User: The target is an Hpt domain-containing protein from Planctomycetia, and the binder is a 64-residue minibinder.

Target sequence: MNLQTQDQMADVLDVEDLLARCLGNVEFAQRILAKFEQRCDEDLEELEKAVFGSDSDSVARLAHRLKGASANASASRLQKHASEIERAARNRSLDGVPASLESLKEEWKRFRQAVSLFGPATERSEQSA

Starting binder: MSKLEKFKKDLKELYLEFVETGKSFLKKSGGSEEDIEKLKNFEKFAADLLAYFQEALERLKKKQ

What is the site like?

Expert: It is mostly helical. Target Leu23, Phe28, Ile32 and Phe36 offer hydrophobic surface beside charged residues such as Arg31, Lys35, Arg39, Asp43 and Arg65, and two binder helices lie against it. All structures and binding outcomes here are computational estimates, and none has been measured.

User: The first step changes binder Leu14 to Ala, Glu17 to Asp, Phe42 to Tyr and Glu55 to Asp. On the target, Leu14 touches Lys35, the glutamates pair with Arg31 and Arg65, and Phe42 meets Cys22, Leu23 and Phe28. Does this make a better or a worse binder?

Expert: A better one, by prediction, so it becomes the parent sequence, the best so far and the base for further substitutions. Both aspartates keep their salt bridges, Ala14 still touches target Lys35, and Tyr42 lets go of Cys22 only. Shorter acids may cost less flexibility to hold in place, but no substitution is isolated.

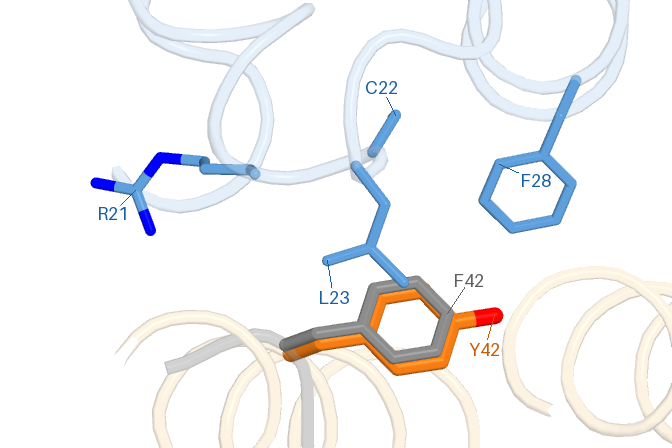
Binder Phe42 to Tyr, old side chain gray and new orange, with target Cys22, Leu23 and Phe28 in blue. In every panel, a dashed line is a polar contact in that particular model; only those that persist from model to model count as bonds in the text.

User: Next are Phe25 to Trp, Phe45 to Tyr, Tyr52 to Met and Asp55 to Tyr. Their present target partners include Leu23, Cys22, Asp43 and Arg65, respectively. Does binding get worse or better?

Expert: Far worse, the prediction suggests, and the parent sequence stays. No reliable bound arrangement emerges. Removing the hydrogen bond to target Asp43 and the salt bridge to Arg65 may contribute.

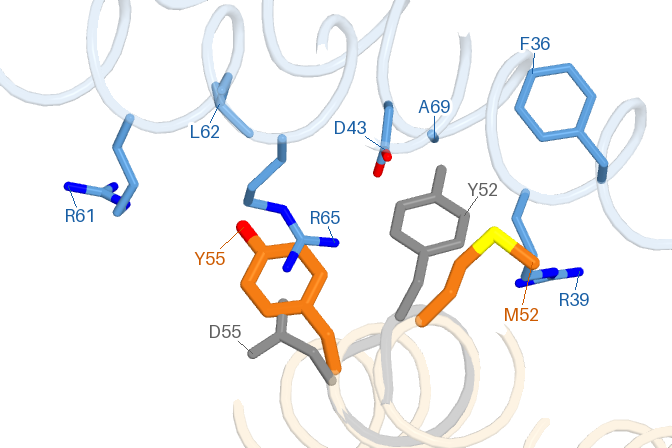
Tyr52 to Met and Asp55 to Tyr, overlaid on the earlier pose near target Arg39, Asp43 and Arg65.

User: Take Phe53 to His and Lys63 to Glu. Phe53 rests against target Lys35 and Arg39, and Lys63 pairs with target Glu46. Is this variant stronger than the parent sequence?

Expert: No, it is predicted to be much weaker. Neither new residue holds a steady contact. Histidine may cover the hydrocarbon stems of those basic residues poorly, and glutamate cannot form a salt bridge with another acid.

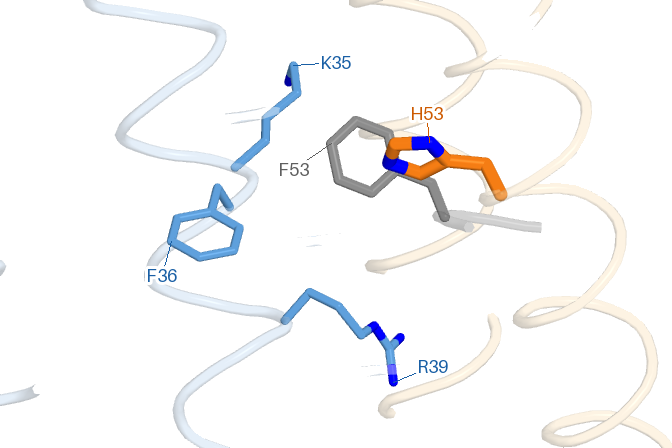
Phe53 to His beside target Lys35, Phe36 and Arg39.

User: Binder Lys3 pairs with target Glu42, Asp17 pairs with Arg31, Thr21 touches Phe28, and Leu49 grazes Ile32 and Asn72. Any benefit from Lys3 to Glu, Asp17 to Glu, Thr21 to Val and Leu49 to Phe?

Expert: No predicted benefit or harm, so they are not kept. Phe49 settles against target Ile32, Glu17 adds packing with Arg31, and Val21 still meets Phe28. Repulsion between Glu3 and target Glu42 may offset any gains.

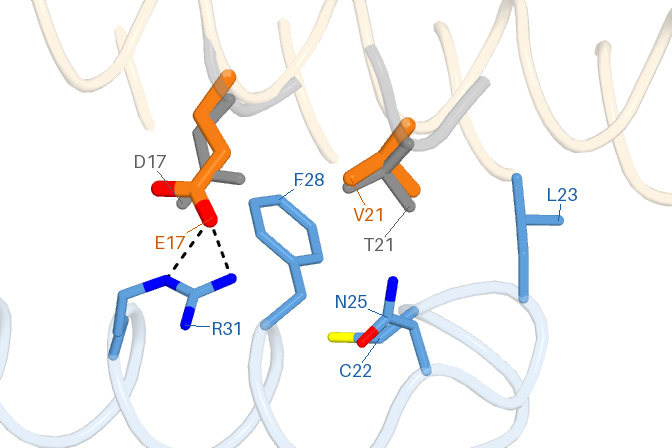
Thr21 to Val and Asp17 to Glu near target Phe28 and Arg31.

User: Consider Phe25 to Tyr, Asp48 to Glu, Tyr52 to Thr and Phe53 to His. Phe25 touches target Leu23, Asp48 brushes Asn72, and the other two rings lie against Arg39. Does this raise, lower or preserve binding?

Expert: It lowers predicted binding sharply, leaving the binder's placement uncertain. Replacing both large rings at target Arg39 is a plausible cause.

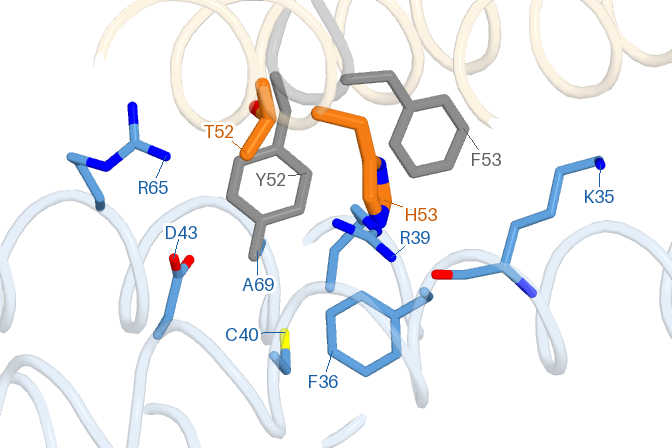
Tyr52 to Thr and Phe53 to His, overlaid on the earlier pose near target Lys35, Arg39 and Asp43.

User: Binder Asp48 only skims target Asn72, while Arg59 pairs with target Asp43 and Glu46 but sits near Arg65. Do Asp48 to Glu and Arg59 to Val make a better or a worse binder?

Expert: Neither; modelled binding stays comparable, and the parent sequence is unchanged. Glu48 remains peripheral, and Val59 has no lasting contact. Relief from repulsion by target Arg65 may balance the lost salt bridges.

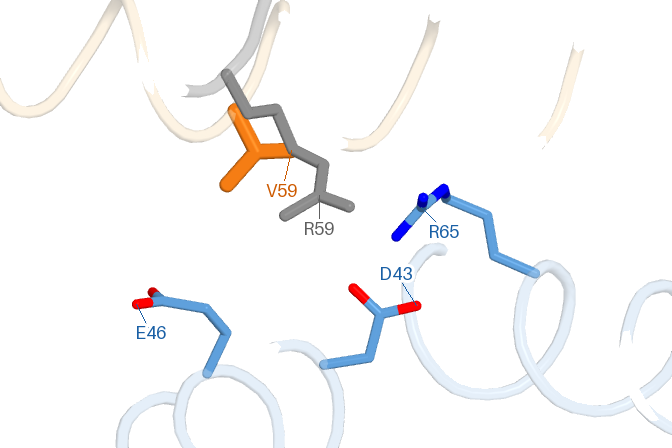
Arg59 to Val near target Asp43, Glu46 and Arg65.

User: Now Leu39 to Phe, Tyr52 to Arg, Asp55 to Leu and Arg59 to Ile. Leu39 grazes target Leu23, and the others make polar contacts among target Asp43, Glu46 and Arg65. Worse or better?

Expert: Much worse in the prediction, with no dependable complex. A likely problem is that arginine replaces a ring lying against target Arg39 and Arg65, adding positive charge just as binder Asp55 disappears.

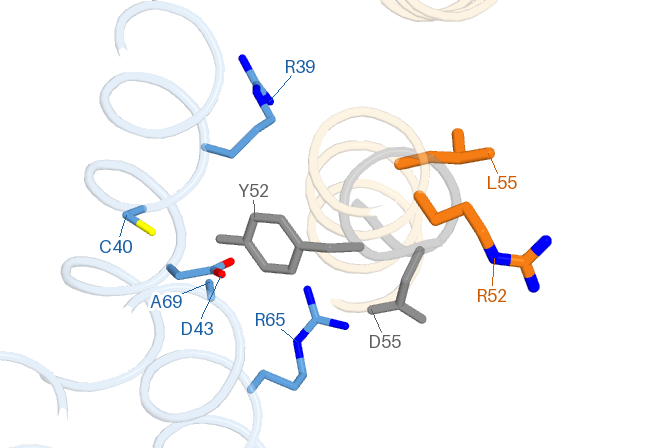
Tyr52 to Arg and Asp55 to Leu, overlaid on the earlier pose near target Arg39, Asp43 and Arg65.

User: Binder Phe18 covers target Phe28 and Ile32, and Tyr42 covers target Leu23 and Phe28. Is the variant with Phe18 to Met and Tyr42 to Trp stronger?

Expert: No, it is expected to be far weaker, and it cannot be placed reliably. Both replacements are hydrophobic, which suggests that shape also matters around target Phe28.

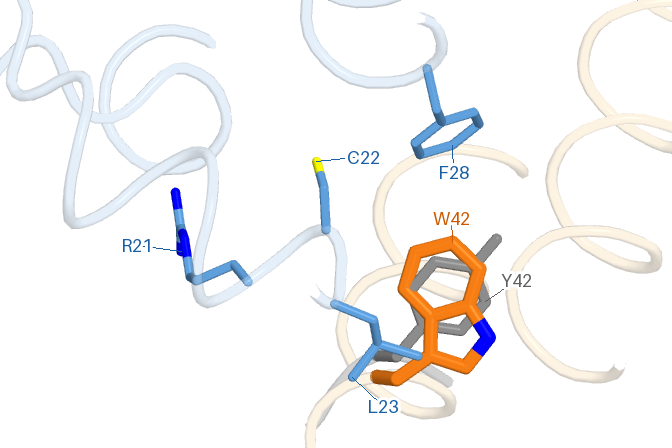
Tyr42 to Trp beside target Cys22, Leu23 and Phe28.

User: Any benefit from Thr21 to Val with Leu49 to Met? Thr21 touches target Phe28, and Leu49 hardly reaches Ile32 and Asn72.

Expert: Yes, a predicted benefit, and this becomes the parent sequence. Val21 keeps its contact, while Met49 lies against target Phe36 and Asn72. Flexible methionine may fill space that branched leucine misses. Valine also appears in the neutral fourth step, but neither substitution is tested alone.

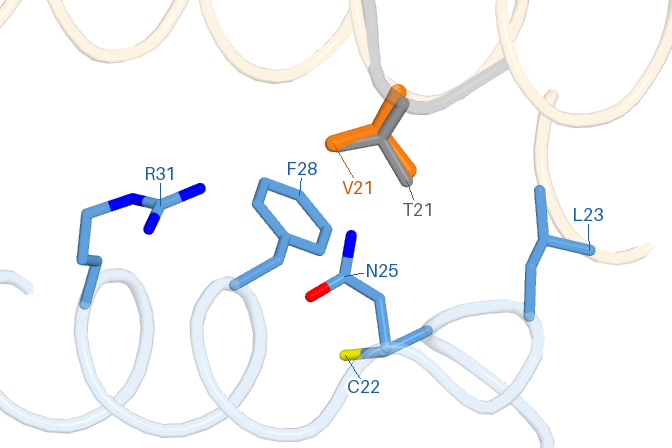
Thr21 to Val near target Leu23, Asn25 and Phe28.

User: Binder Asp17 touches target Phe28 and pairs with Arg31, while Arg59 pairs with target Asp43 and Glu46. Do Asp17 to Tyr and Arg59 to Leu raise, lower or preserve binding?

Expert: They greatly lower computed binding. Tyr17 hydrogen-bonds to target Asn25 and Leu59 touches Arg39, but both positions lose their salt bridges, as does binder Glu13 with target Lys35. Since valine is tolerated at 59 in an earlier step, losing the acid at 17 may matter more.

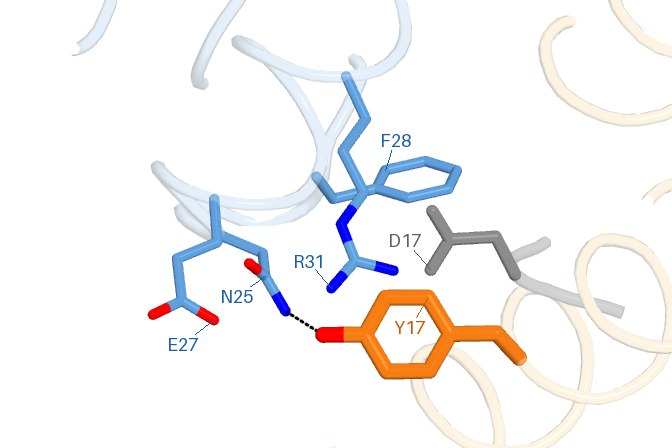
Asp17 to Tyr near target Asn25, Phe28 and Arg31.

User: Try Ala14 to Lys, Phe18 to Leu, Tyr42 to Met and Phe53 to Asp. Ala14 and Phe53 touch target Lys35, and the other two share target Phe28. A better binder or a worse one?

Expert: A far worse one, as modelled, with no trustworthy arrangement to inspect. Removing three rings probably strips away packing, and Lys14 could repel target Lys35.

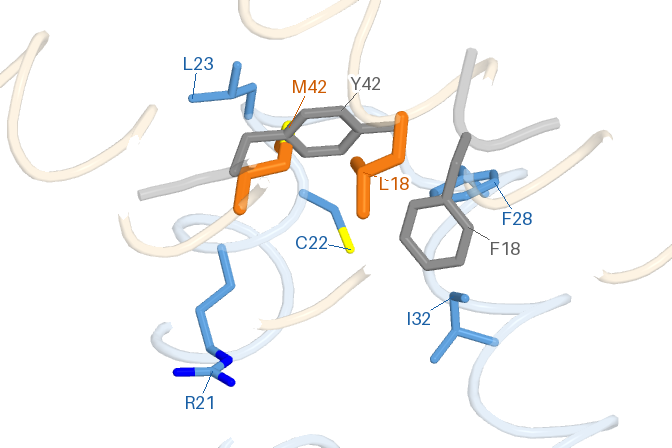
Tyr42 to Met and Phe18 to Leu near target Leu23, Phe28 and Ile32.

User: Binder Phe45 sits against target Arg21, Cys22 and Asn72, which Asp48 also just reaches. Does binding get worse or better with Phe45 to Leu and Asp48 to His?

Expert: Much worse, by prediction. His48 gains a hydrogen bond to target Asn72, and Leu45 trades Cys22 for Ile32. Elsewhere, binder Glu13 loses its salt bridge. The ring at 45 may fit better, though these contacts do not readily explain so large a drop.

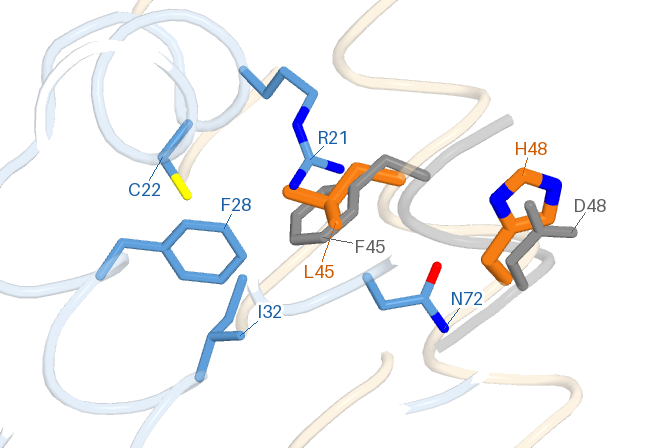
Phe45 to Leu and Asp48 to His near target Arg21, Cys22 and Asn72.

User: What about Tyr42 to Arg and Phe45 to Met? Between them, these rings cover target Arg21 through Leu23, Phe28 and Asn72. Is the variant stronger than the parent sequence?

Expert: No, its predicted binding is far weaker and its position unresolved. Flexible chains may be poor substitutes for flat rings on this patch.

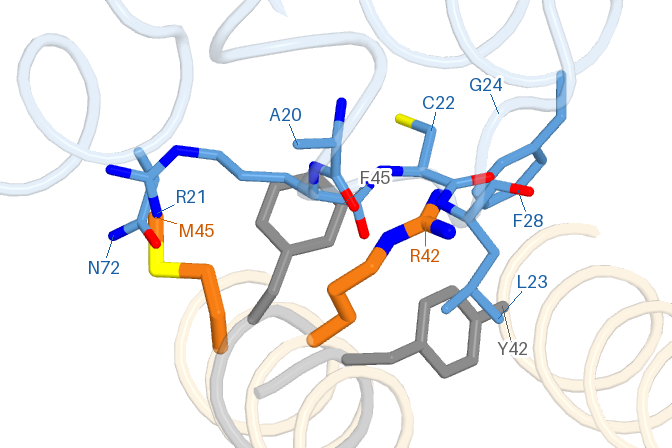
Phe45 to Met and Tyr42 to Arg, overlaid on the earlier pose near target Arg21, Leu23 and Phe28.

User: Binder Phe7 leans on target Arg39, and Phe25 on target Leu23. Any benefit from Phe7 to Tyr and Phe25 to Gly?

Expert: None. The pair is a large predicted liability and yields no convincing complex. Glycine removes the side chain covering target Leu23 and may loosen the binder helix, though the tyrosine could also contribute.

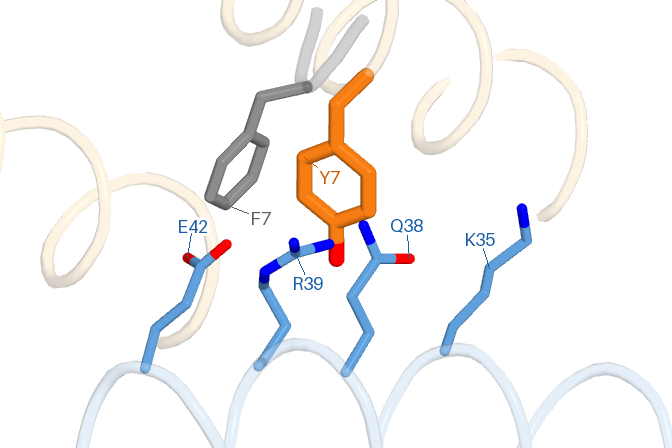
Phe7 to Tyr, overlaid on the earlier pose near target Arg39 and Glu42.

User: This step has Phe7 to Trp, Asp48 to Tyr, Met49 to Lys and Lys63 to Asn. In order, the old residues touch target Arg39, skim Asn72, meet Phe36 and pair with Glu46. Is binding raised, lowered or preserved?

Expert: Lowered steeply in the prediction, with the bound geometry uncertain. Putting a charge against target Phe36 may be costly, as may losing the salt bridge.

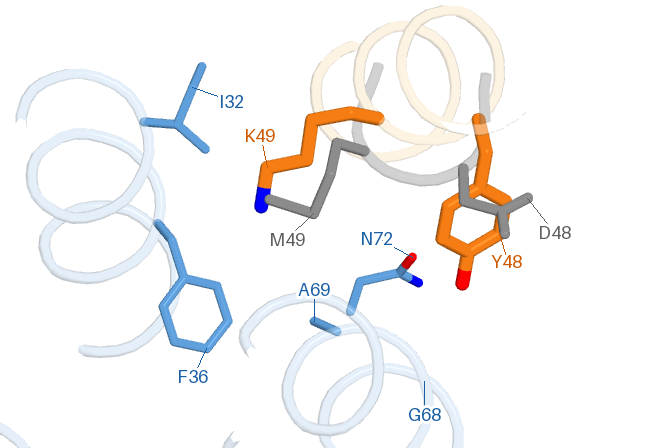
Met49 to Lys and Asp48 to Tyr, overlaid on the earlier pose near target Phe36 and Asn72.

User: Binder Phe7 rests on target Arg39, which Ala56 scarcely reaches. Do Phe7 to His and Ala56 to Ser make a better or a worse binder?

Expert: A better one, as computed, and it becomes the parent sequence. Both new residues lie against target Arg39. His7 also hydrogen-bonds to target Arg39 and Glu42, and Ser56 to Arg65. Adding polar partners while retaining packing probably suits this charged surface, though the two contributions cannot be separated.

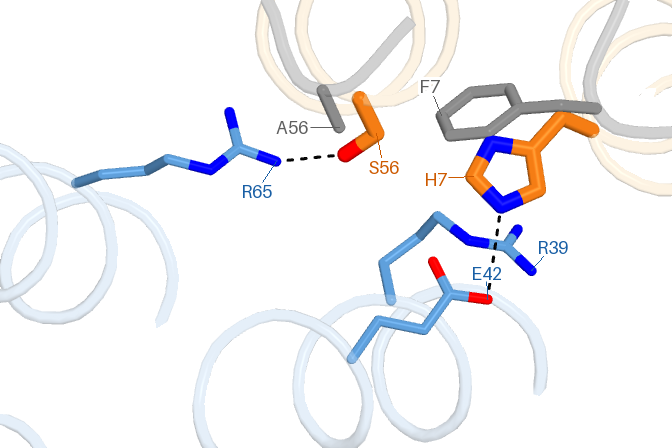
Phe7 to His and Ala56 to Ser with target Arg39, Glu42 and Arg65.

User: Binder Phe53 contacts target Lys35, Phe36 and Arg39, while Arg59 pairs with target Glu46 and touches Arg65. Worse or better with Phe53 to Met and Arg59 to Ser?

Expert: Worse, according to the prediction, so the parent sequence stays. Met53 retains only target Lys35, and Ser59 merely brushes Arg61 and Arg65. Reduced coverage at 53 seems the likelier cause, given the earlier tolerance of valine at 59.

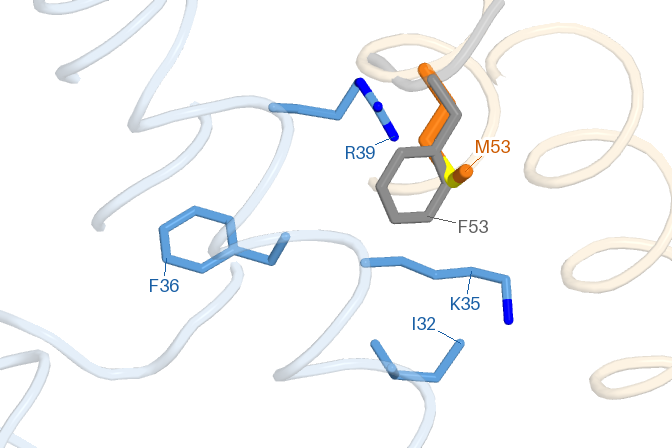
Phe53 to Met near target Lys35, Phe36 and Arg39.

User: Which design is best overall?

Expert: The one from step sixteen, predicted to bind far better than the start, with a confidently modelled interface. It carries forward His7, Ala14, Asp17, Val21, Tyr42, Met49, Asp55 and Ser56.

Final binder: MSKLEKHKKDLKEAYLDFVEVGKSFLKKSGGSEEDIEKLKNYEKFAADMLAYFQDSLERLKKKQ

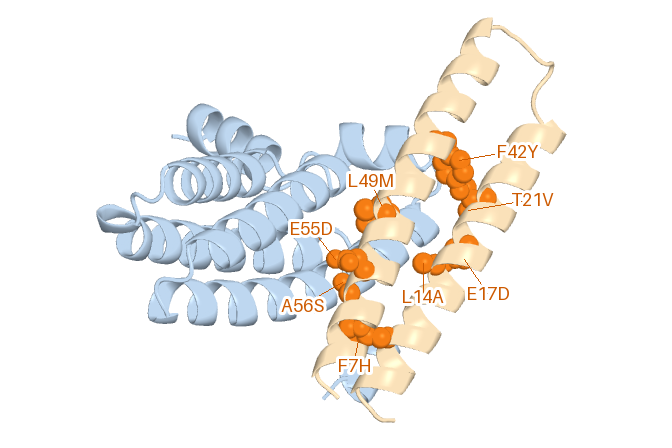
The final complex, with the target pale blue, the binder pale orange and side chains that differ from the start as orange spheres.

User: What does this target want from a binder?

Expert: The predictions favor aromatic packing bordered by polar partners, although grouped substitutions leave each position's role an inference. Binder Phe18, Phe25, Tyr42 and Phe45, with the smaller Val21, cover the region around target Cys22, Leu23, Phe28 and Ile32. Binder Met49 and Phe53 supply hydrophobic contact with target Phe36, while Tyr52 lies against target Arg39 and Arg65 and hydrogen-bonds to Asp43.

Around that core, they favor short acids at binder 17 and 55 for target Arg31 and Arg65, hydrogen-bonding side chains at 7 and 56, and perhaps lysine at 63 for target Glu46. Binder Arg59 appears more negotiable. They disfavor replacing the core rings with nonaromatic side chains, histidine at 53, and positive charge at 42, 49 or 52.